Side-chain edits in a nanobody against a carrier domain-containing protein

The target is a carrier domain-containing protein, or possibly one domain of it: MTPAEIRDEILDILEDISPDDDLENLDDAKPFREQLELDSMDFLDIVMELRKRHRVQIPEEDYGNLASMSSTVSYLEPKMKDIVKS

The starting nanobody, numbered sequentially along its chain, is: EVQLVESGGGVVQPGGSLRLSCAASGFTFSNYYMYWYRQAAGIERELIASITTRGTAFYVDSVKGRFTISRDNSENTMYLQMNSLRAEDTGLYYCAAVDRHAKPGGDIDDDLYWGQGTLVTVSS

Backbone model:
């Protein structure tokens, strides 16, 4: 998956988790927690969706990389490079 | 209980086609992420295709454009259409599934339910 496709995947997951948040005006460089109403359980749900959708495992020591859209996409790109979206 | 039963495997010449089925029972099928794995002799099982609960499909590079994963929630069945088969596609094909509501721990594949597999042999 390309960085743009990964970004769209994360937006899809966020819509399921926080349907009332405005994702159209998301600043990719800002922490999610400064822009969205997400708690610790919501971040775990993102990790679990990536595991369930794509069989991607994210160790707890790496959760800090999921703080913003930009850092999340950069972290995931090497893990998802060989996945091809239909 | 969740049961997954694969069918449709067989012997085919290179360039041929097969359609695999995975019949699911014991749970609400529309809540499952579904997968096809294959295992060649002497190699670990490898993921080759996945399909989300909403029908979005993903593939590994080696099968993209030749294989098509699909699901029919009214029949509780997932399919793999395999075209342009090659000798390297020979192996045991497994379906796998996980409930979208599951909160798994442990190793990456410990959350999956598995079928028993169906054999595909591509031989000239």
């Amino acid at each position: 998956m390309t960085p743009a496709e990964i970004r769209d995947e994360i937006l899809d997951i966020l819509e399921d988790i926080s349907p009332d948040d405005d994702l159209e005006n998301l600043d990719d460089a800002k922490p999610f927690r400064e822009q969205l109403e997400l708690d610790s359980m919501d971040f775990l749900d993102i990790v679990m969706e990536l595991r369930k959708r794509h069989r991607v495992q994210i160790p707890e020591e790496d959760y800090g990389n999921l703080a913003s859209m930009s850092s999340t996409v950069s972290y995931l790109e090497p893990k998802m490079k060989d996945i091809v979206k239909s | 209980e969740v049961q997954l039963v694969e069918s449709g495997g067989g012997v085919v010449q290179p360039g041929g086609s097969l359609r695999l089925s995975c019949a699911a029972s014991g749970f609400t099928f529309s809540n499952y992420y579904m997968y096809w794995y294959r295992q060649a002799a002497g190699i670990e099982r490898e993921l080759i295709a996945s399909i989300t609960t909403r029908g979005t499909a993903f593939y590994v590079d080696s099968v993209k454009g030749r294989f098509t994963i699909s699901r029919d929630n009214s029949e509780n069945t997932m399919y793999l259409q395999m075209n342009s088969l090659r000798a390297e596609d020979t192996g045991l094909y497994y379906c796998a599934a996980v409930d979208r509501h599951a909160k798994p721990g442990g190793d990456i594949d410990d959350d999956l339910y598995w079928g028993q597999g169906t054999l595909v042999t591509v031989s000239s």

All structures and outcomes here are computed rather than measured, by predicting each complex and scoring its interface.

The first candidate, Y33T in the binder's CDR1, is far inferior to the starting design by the score. Tyr33 hydrogen-bonds to the target's Glu49 and rests against its Lys52 and Arg53, whereas the threonine version cannot be placed reliably on the target. Threonine keeps a hydroxyl but probably lacks the reach and broad surface of the ring. The starting design remains the current lead.

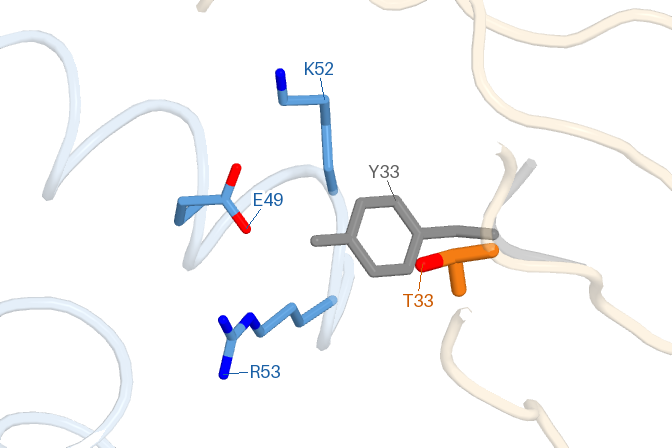
Y33T laid onto the earlier design's pose, with the old side chain gray, the new one orange, and target Glu49, Lys52 and Arg53 blue. These views use one predicted model apiece and draw its polar contacts as dashes; the text counts only contacts that most of the models share.

I108L, in CDR3, is expected to enhance affinity and becomes the current lead. Both isomers make backbone hydrogen bonds to target Arg51 and Arg55 and lie against Arg55 and Gln57, but leucine trades contact with Val56 for contact with Arg51. Branching farther from the backbone may fit the hydrocarbon stems of these arginines better.

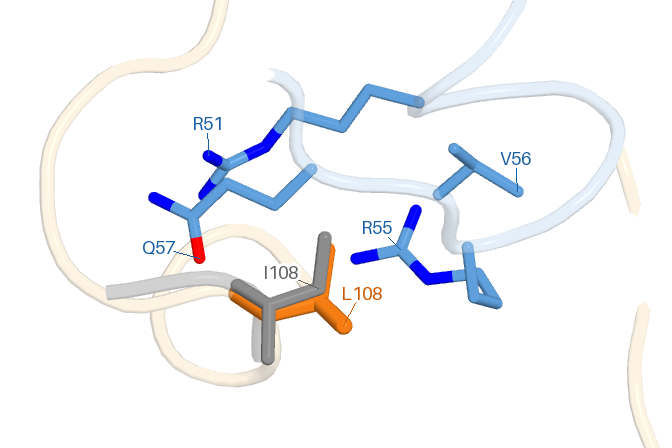
I108L with target Arg51, Arg55, Val56 and Gln57.

With Y33E, the design is expected to lose much of its affinity. Glutamate might seem a good partner for target Lys52 and Arg53, yet no dependable binding arrangement emerges. It removes the ring that lies against them and could also repel Glu49, the tyrosine's hydrogen-bond partner.

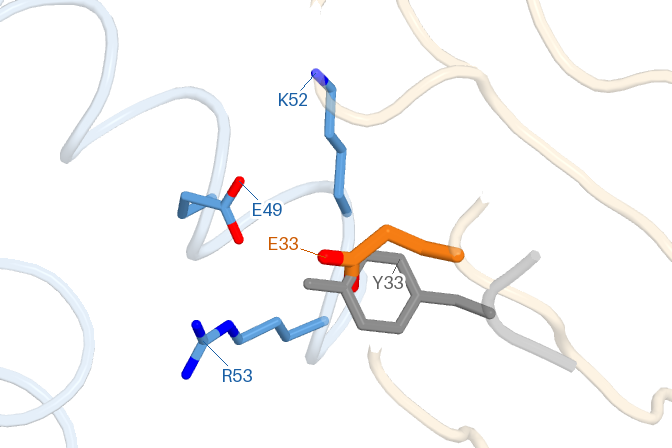
Y33E beside target Glu49, Lys52 and Arg53.

Y35W, also in CDR1, is greatly inferior by the score. Tyr35 hydrogen-bonds to the backbone of target Lys52 and leans on Arg55, while tryptophan leaves the binder's placement uncertain. The larger ring lacks the hydroxyl and may not fit the same space.

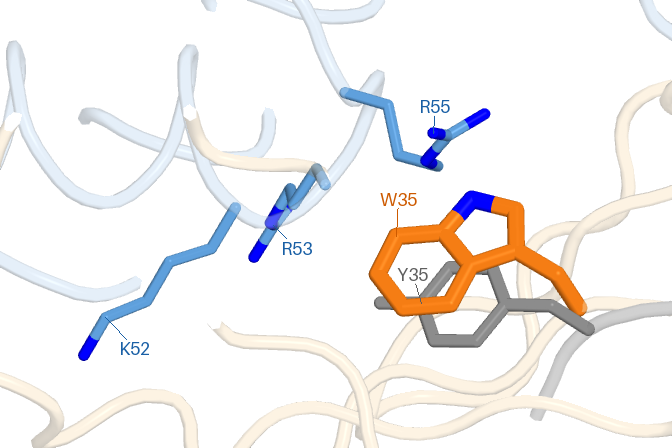
Y35W with target Lys52, Arg53 and Arg55.

The CDR2 edit T56Q is superior by the score. Threonine only grazes target Lys85, whereas glutamine settles against it, so the longer, uncharged side chain plausibly closes a gap. The current lead now carries T56Q/I108L.

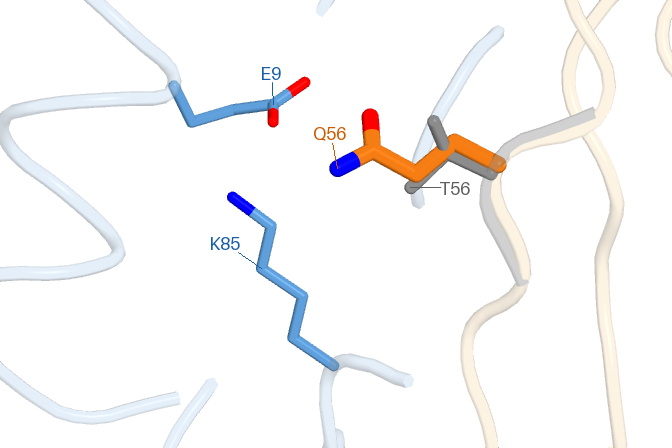
T56Q near target Glu9 and Lys85.

Y33N is expected to reduce affinity sharply. The prediction offers no trustworthy complex to compare with tyrosine's hold on target Glu49, Lys52 and Arg53. Asparagine is neutral and can donate hydrogen bonds, which suggests that polarity without length or a ring is insufficient here.

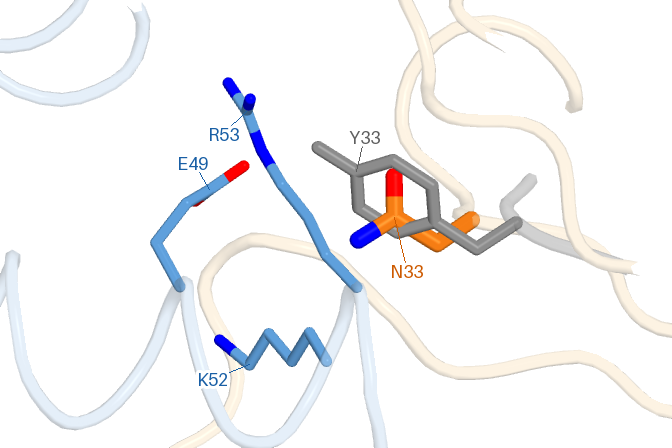
Y33N alongside target Glu49, Lys52 and Arg53.

By the score, G106S in CDR3 is far inferior to the current lead. Glycine's backbone hydrogen-bonds to target Arg51 and Gln57, but serine only brushes Gln57. Binder Val98 also loses contact with target Lys52, and binder Lys103 loses its salt bridge to Asp45, although binder Ser50 gains a hydrogen bond to the Arg53 backbone. Glycine allows backbone angles that other residues disfavor, so serine may reshape the loop.

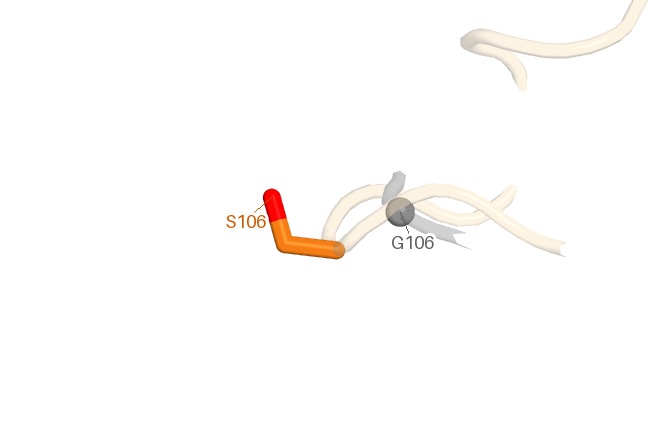
G106S, with no target residue near enough to be drawn.

R100V leaves expected affinity about the same and is not carried forward. This CDR3 position hydrogen-bonds to target Lys52 through its backbone, which valine does too, probably explaining why so different a side chain is tolerated. Added packing between binder Tyr33 and target Glu49 brings no evident benefit.

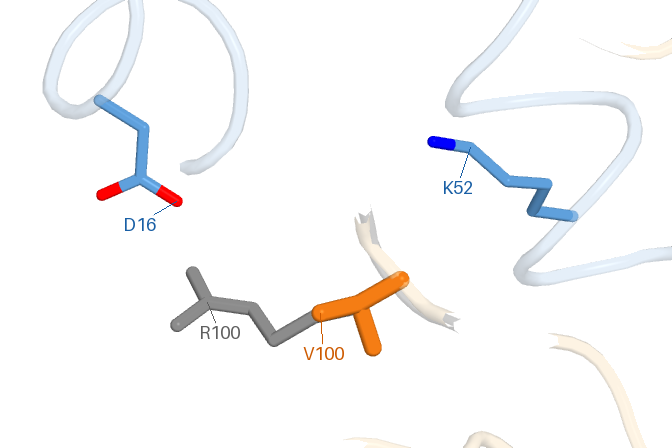
R100V with target Asp16 and Lys52.

The L108Y candidate is roughly level with the current lead by the score, so leucine stays. Tyrosine keeps the backbone hydrogen bonds to target Arg51 and Arg55 and still lies against Arg51 and Gln57. Its packing with Arg55 is gone, as are binder Gly106's hydrogen bonds, while binder Tyr33 gains packing with target Glu49. These changes may offset one another.

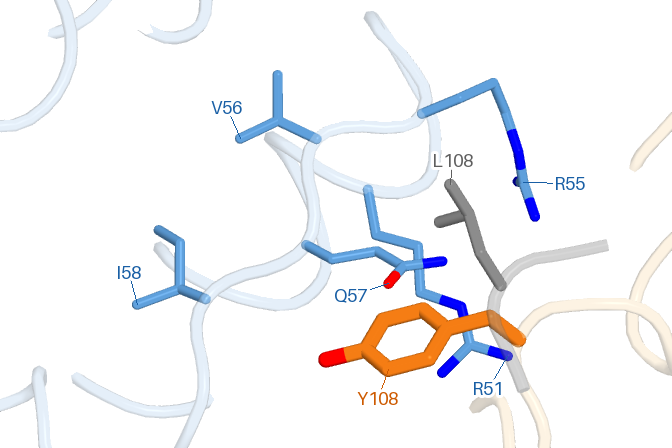
L108Y among target Arg51, Arg55, Val56, Gln57 and Ile58.

In CDR2, Y59R makes no appreciable difference to the score and is not kept. Either residue forms a backbone-to-backbone hydrogen bond with target Val84, an interaction that needs no particular side chain. Binder Asp61 comes to rest against Val84 and away from the like charge of target Asp82, without a net gain.

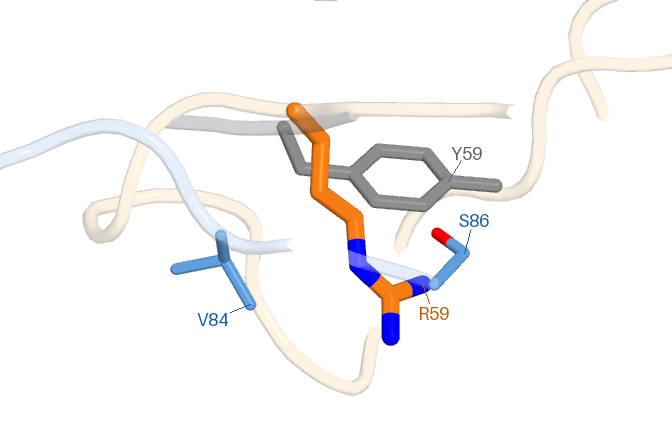
Y59R beside target Val84 and Ser86.

Expected affinity is essentially unchanged by K103R in CDR3. Lysine and arginine each form a salt bridge with target Asp45, so a positive charge on a long side chain seems to serve in either form. The current lead retains lysine.

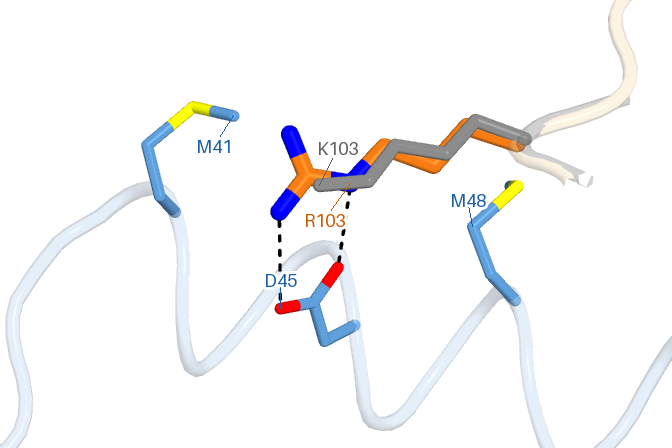
K103R with target Met41, Asp45 and Met48.

L108F is expected to reduce affinity greatly. Phenylalanine lies against target Arg51, Arg55, Val56 and Gln57, but leucine's backbone hydrogen bonds to the arginines disappear, along with those of binder Gly106. Tyrosine also loses the Gly106 bonds at no clear cost, so the loss of position 108's own bonds is the likelier cause. Why such similar rings sit differently is unclear.

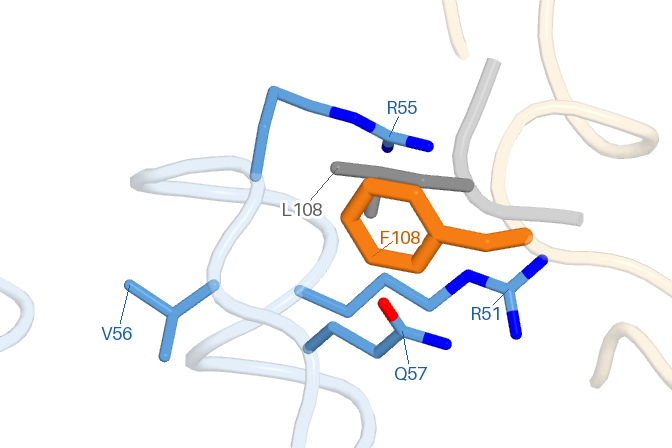
L108F among target Arg51, Arg55, Val56 and Gln57.

The CDR3 edit A102E is inferior by the score. Glutamate keeps alanine's backbone hydrogen bond to target Lys52 but forms no salt bridge with it. Binder Gly105 loses its backbone hydrogen bond to target Arg51, while binder Ser50 gains one to the Arg53 backbone. The larger side chain may nudge the loop out of position.

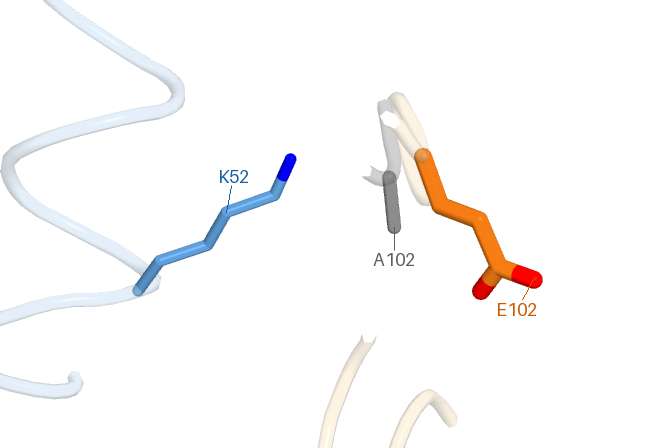
A102E next to target Lys52.

V98L, near the start of CDR3, is expected to reduce affinity. Both side chains rest on target Lys52, so the local contact does not explain the result. Binder Gly105 again loses its bond to target Arg51 as binder Ser50 gains one to Arg53, hinting at a similar loop shift.

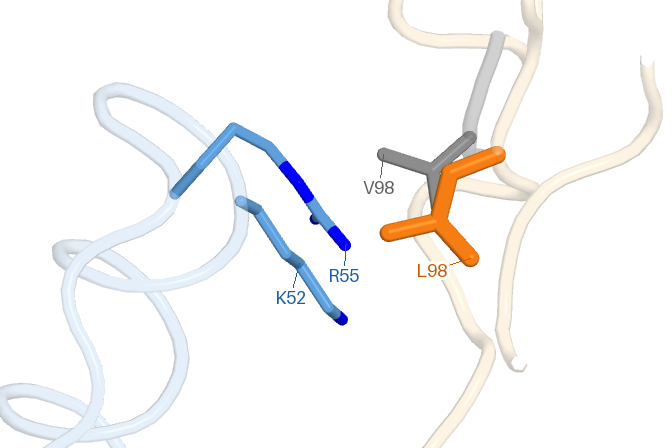
V98L with target Lys52 and Arg55.

At the next CDR3 position, D99Y is far inferior by the score. Neither aspartate nor tyrosine does more than skim target Lys52, so the effect appears indirect. Binder Phe58, Pro104 and Gly105 lose contacts with target Met1, Lys52 and Arg51, respectively, and new contacts from binder Ser50 and Asp61 do not compensate. Asp99 may help maintain the loop's shape.

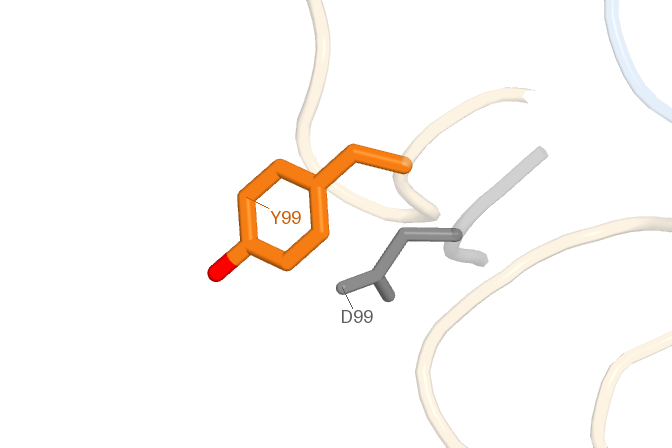
D99Y, with no target residue within drawing range.

A large drop in affinity is expected from A102W. Alanine hydrogen-bonds to target Lys52 through its backbone, whereas the tryptophan candidate has no reliable predicted placement. Together with A102E, this suggests that the position suits a small side chain.

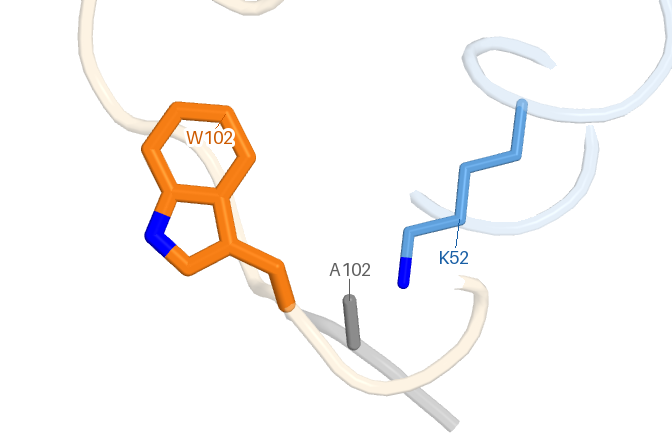
A102W beside target Lys52.

Y33D is greatly inferior to the current lead by the score. Tyrosine's contacts with target Glu49, Lys52 and Arg53 give way to an uncertain complex. Aspartate could repel Glu49, but neutral threonine and asparagine also fare very poorly, making loss of the long aromatic side chain the more general explanation.

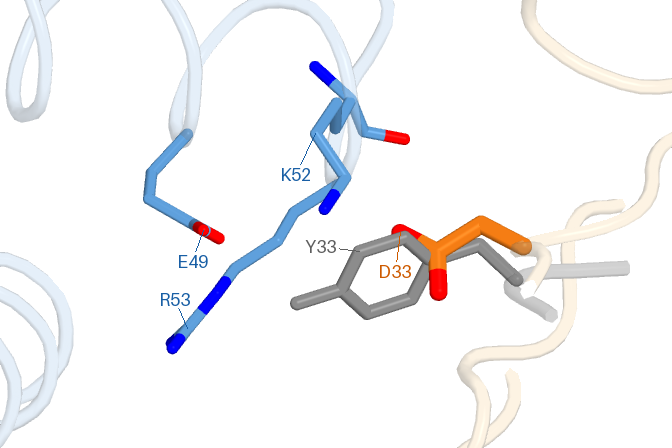
Y33D with target Glu49, Lys52 and Arg53.

V98I is expected to enhance affinity and joins T56Q/I108L in the current lead. Isoleucine lies against target Lys52, as valine and leucine do, so contact partners alone cannot separate them. It adds a carbon while keeping valine's branch next to the backbone, which leucine lacks, and may therefore fill more space without disturbing the loop.

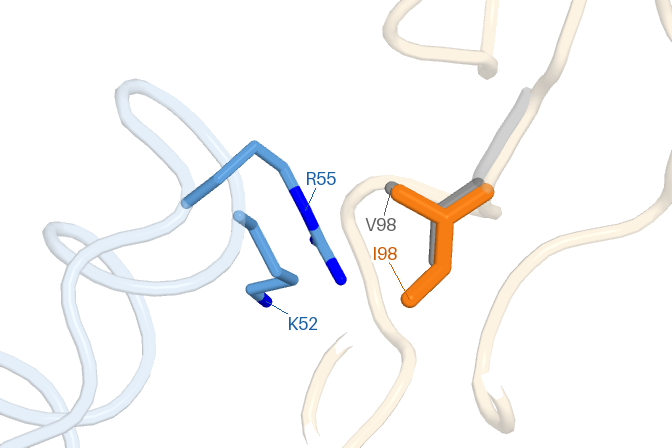
V98I near target Lys52 and Arg55.

Repeated on this updated lead, Y33E is again far inferior by the score and is not kept. Without the tyrosine against target Glu49, Lys52 and Arg53, the binder's position is once more unresolved. Ile98 evidently cannot make up for that loss.

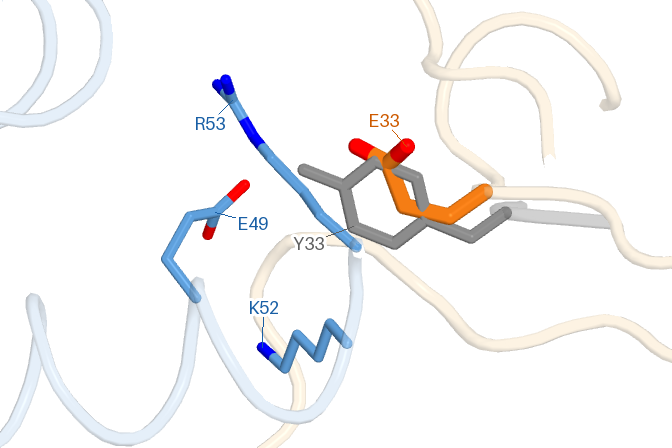
Y33E in the Ile98 design, with target Glu49, Lys52 and Arg53.

The best design overall is T56Q/V98I/I108L, which is far superior to the start by the score, although confidence in its predicted interface is only moderate. Its sequence is: EVQLVESGGGVVQPGGSLRLSCAASGFTFSNYYMYWYRQAAGIERELIASITTRGQAFYVDSVKGRFTISRDNSENTMYLQMNSLRAEDTGLYYCAAIDRHAKPGGDLDDDLYWGQGTLVTVSS

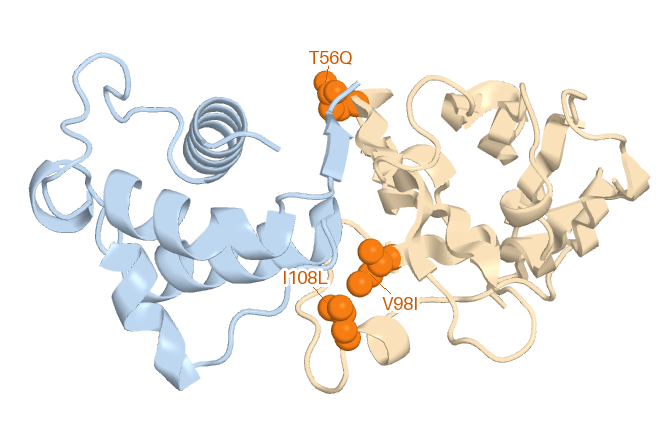
The whole final complex, with the target pale blue, the binder pale orange and the side chains of T56Q/V98I/I108L as orange spheres.

The predictions favor a binder that meets the target's basic stretch from Arg51 to Arg55 with close packing and hydrogen bonds. In CDR1, that means tyrosine at 33 and 35. In CDR3, it means isoleucine at 98, leucine at 108 with its backbone still bonded to the target, and retention of Asp99, a small Ala102 and Gly106, which appear to support the loop's shape. Binder Asp111 pairs with target Arg51 and Arg55, and binder Arg54 with target Asp12 and Asp16, though no edit tests either. Near the target's C-terminus, glutamine is favored over threonine at binder position 56, alongside Phe58 packing and backbone hydrogen bonds from 57 and 59.

There is predicted latitude at binder positions 59 and 100, which bond through their backbones, and at 103, where lysine and arginine serve alike. Tyrosine is also tolerated at 108. The predictions disfavor small polar or acidic residues at 33, tryptophan at 35, leucine at 98, tyrosine at 99, glutamate or tryptophan at 102, serine at 106 and phenylalanine at 108. On this basic surface, they reward modest refinements of side-chain shape over the added negative charges and large rings tried here.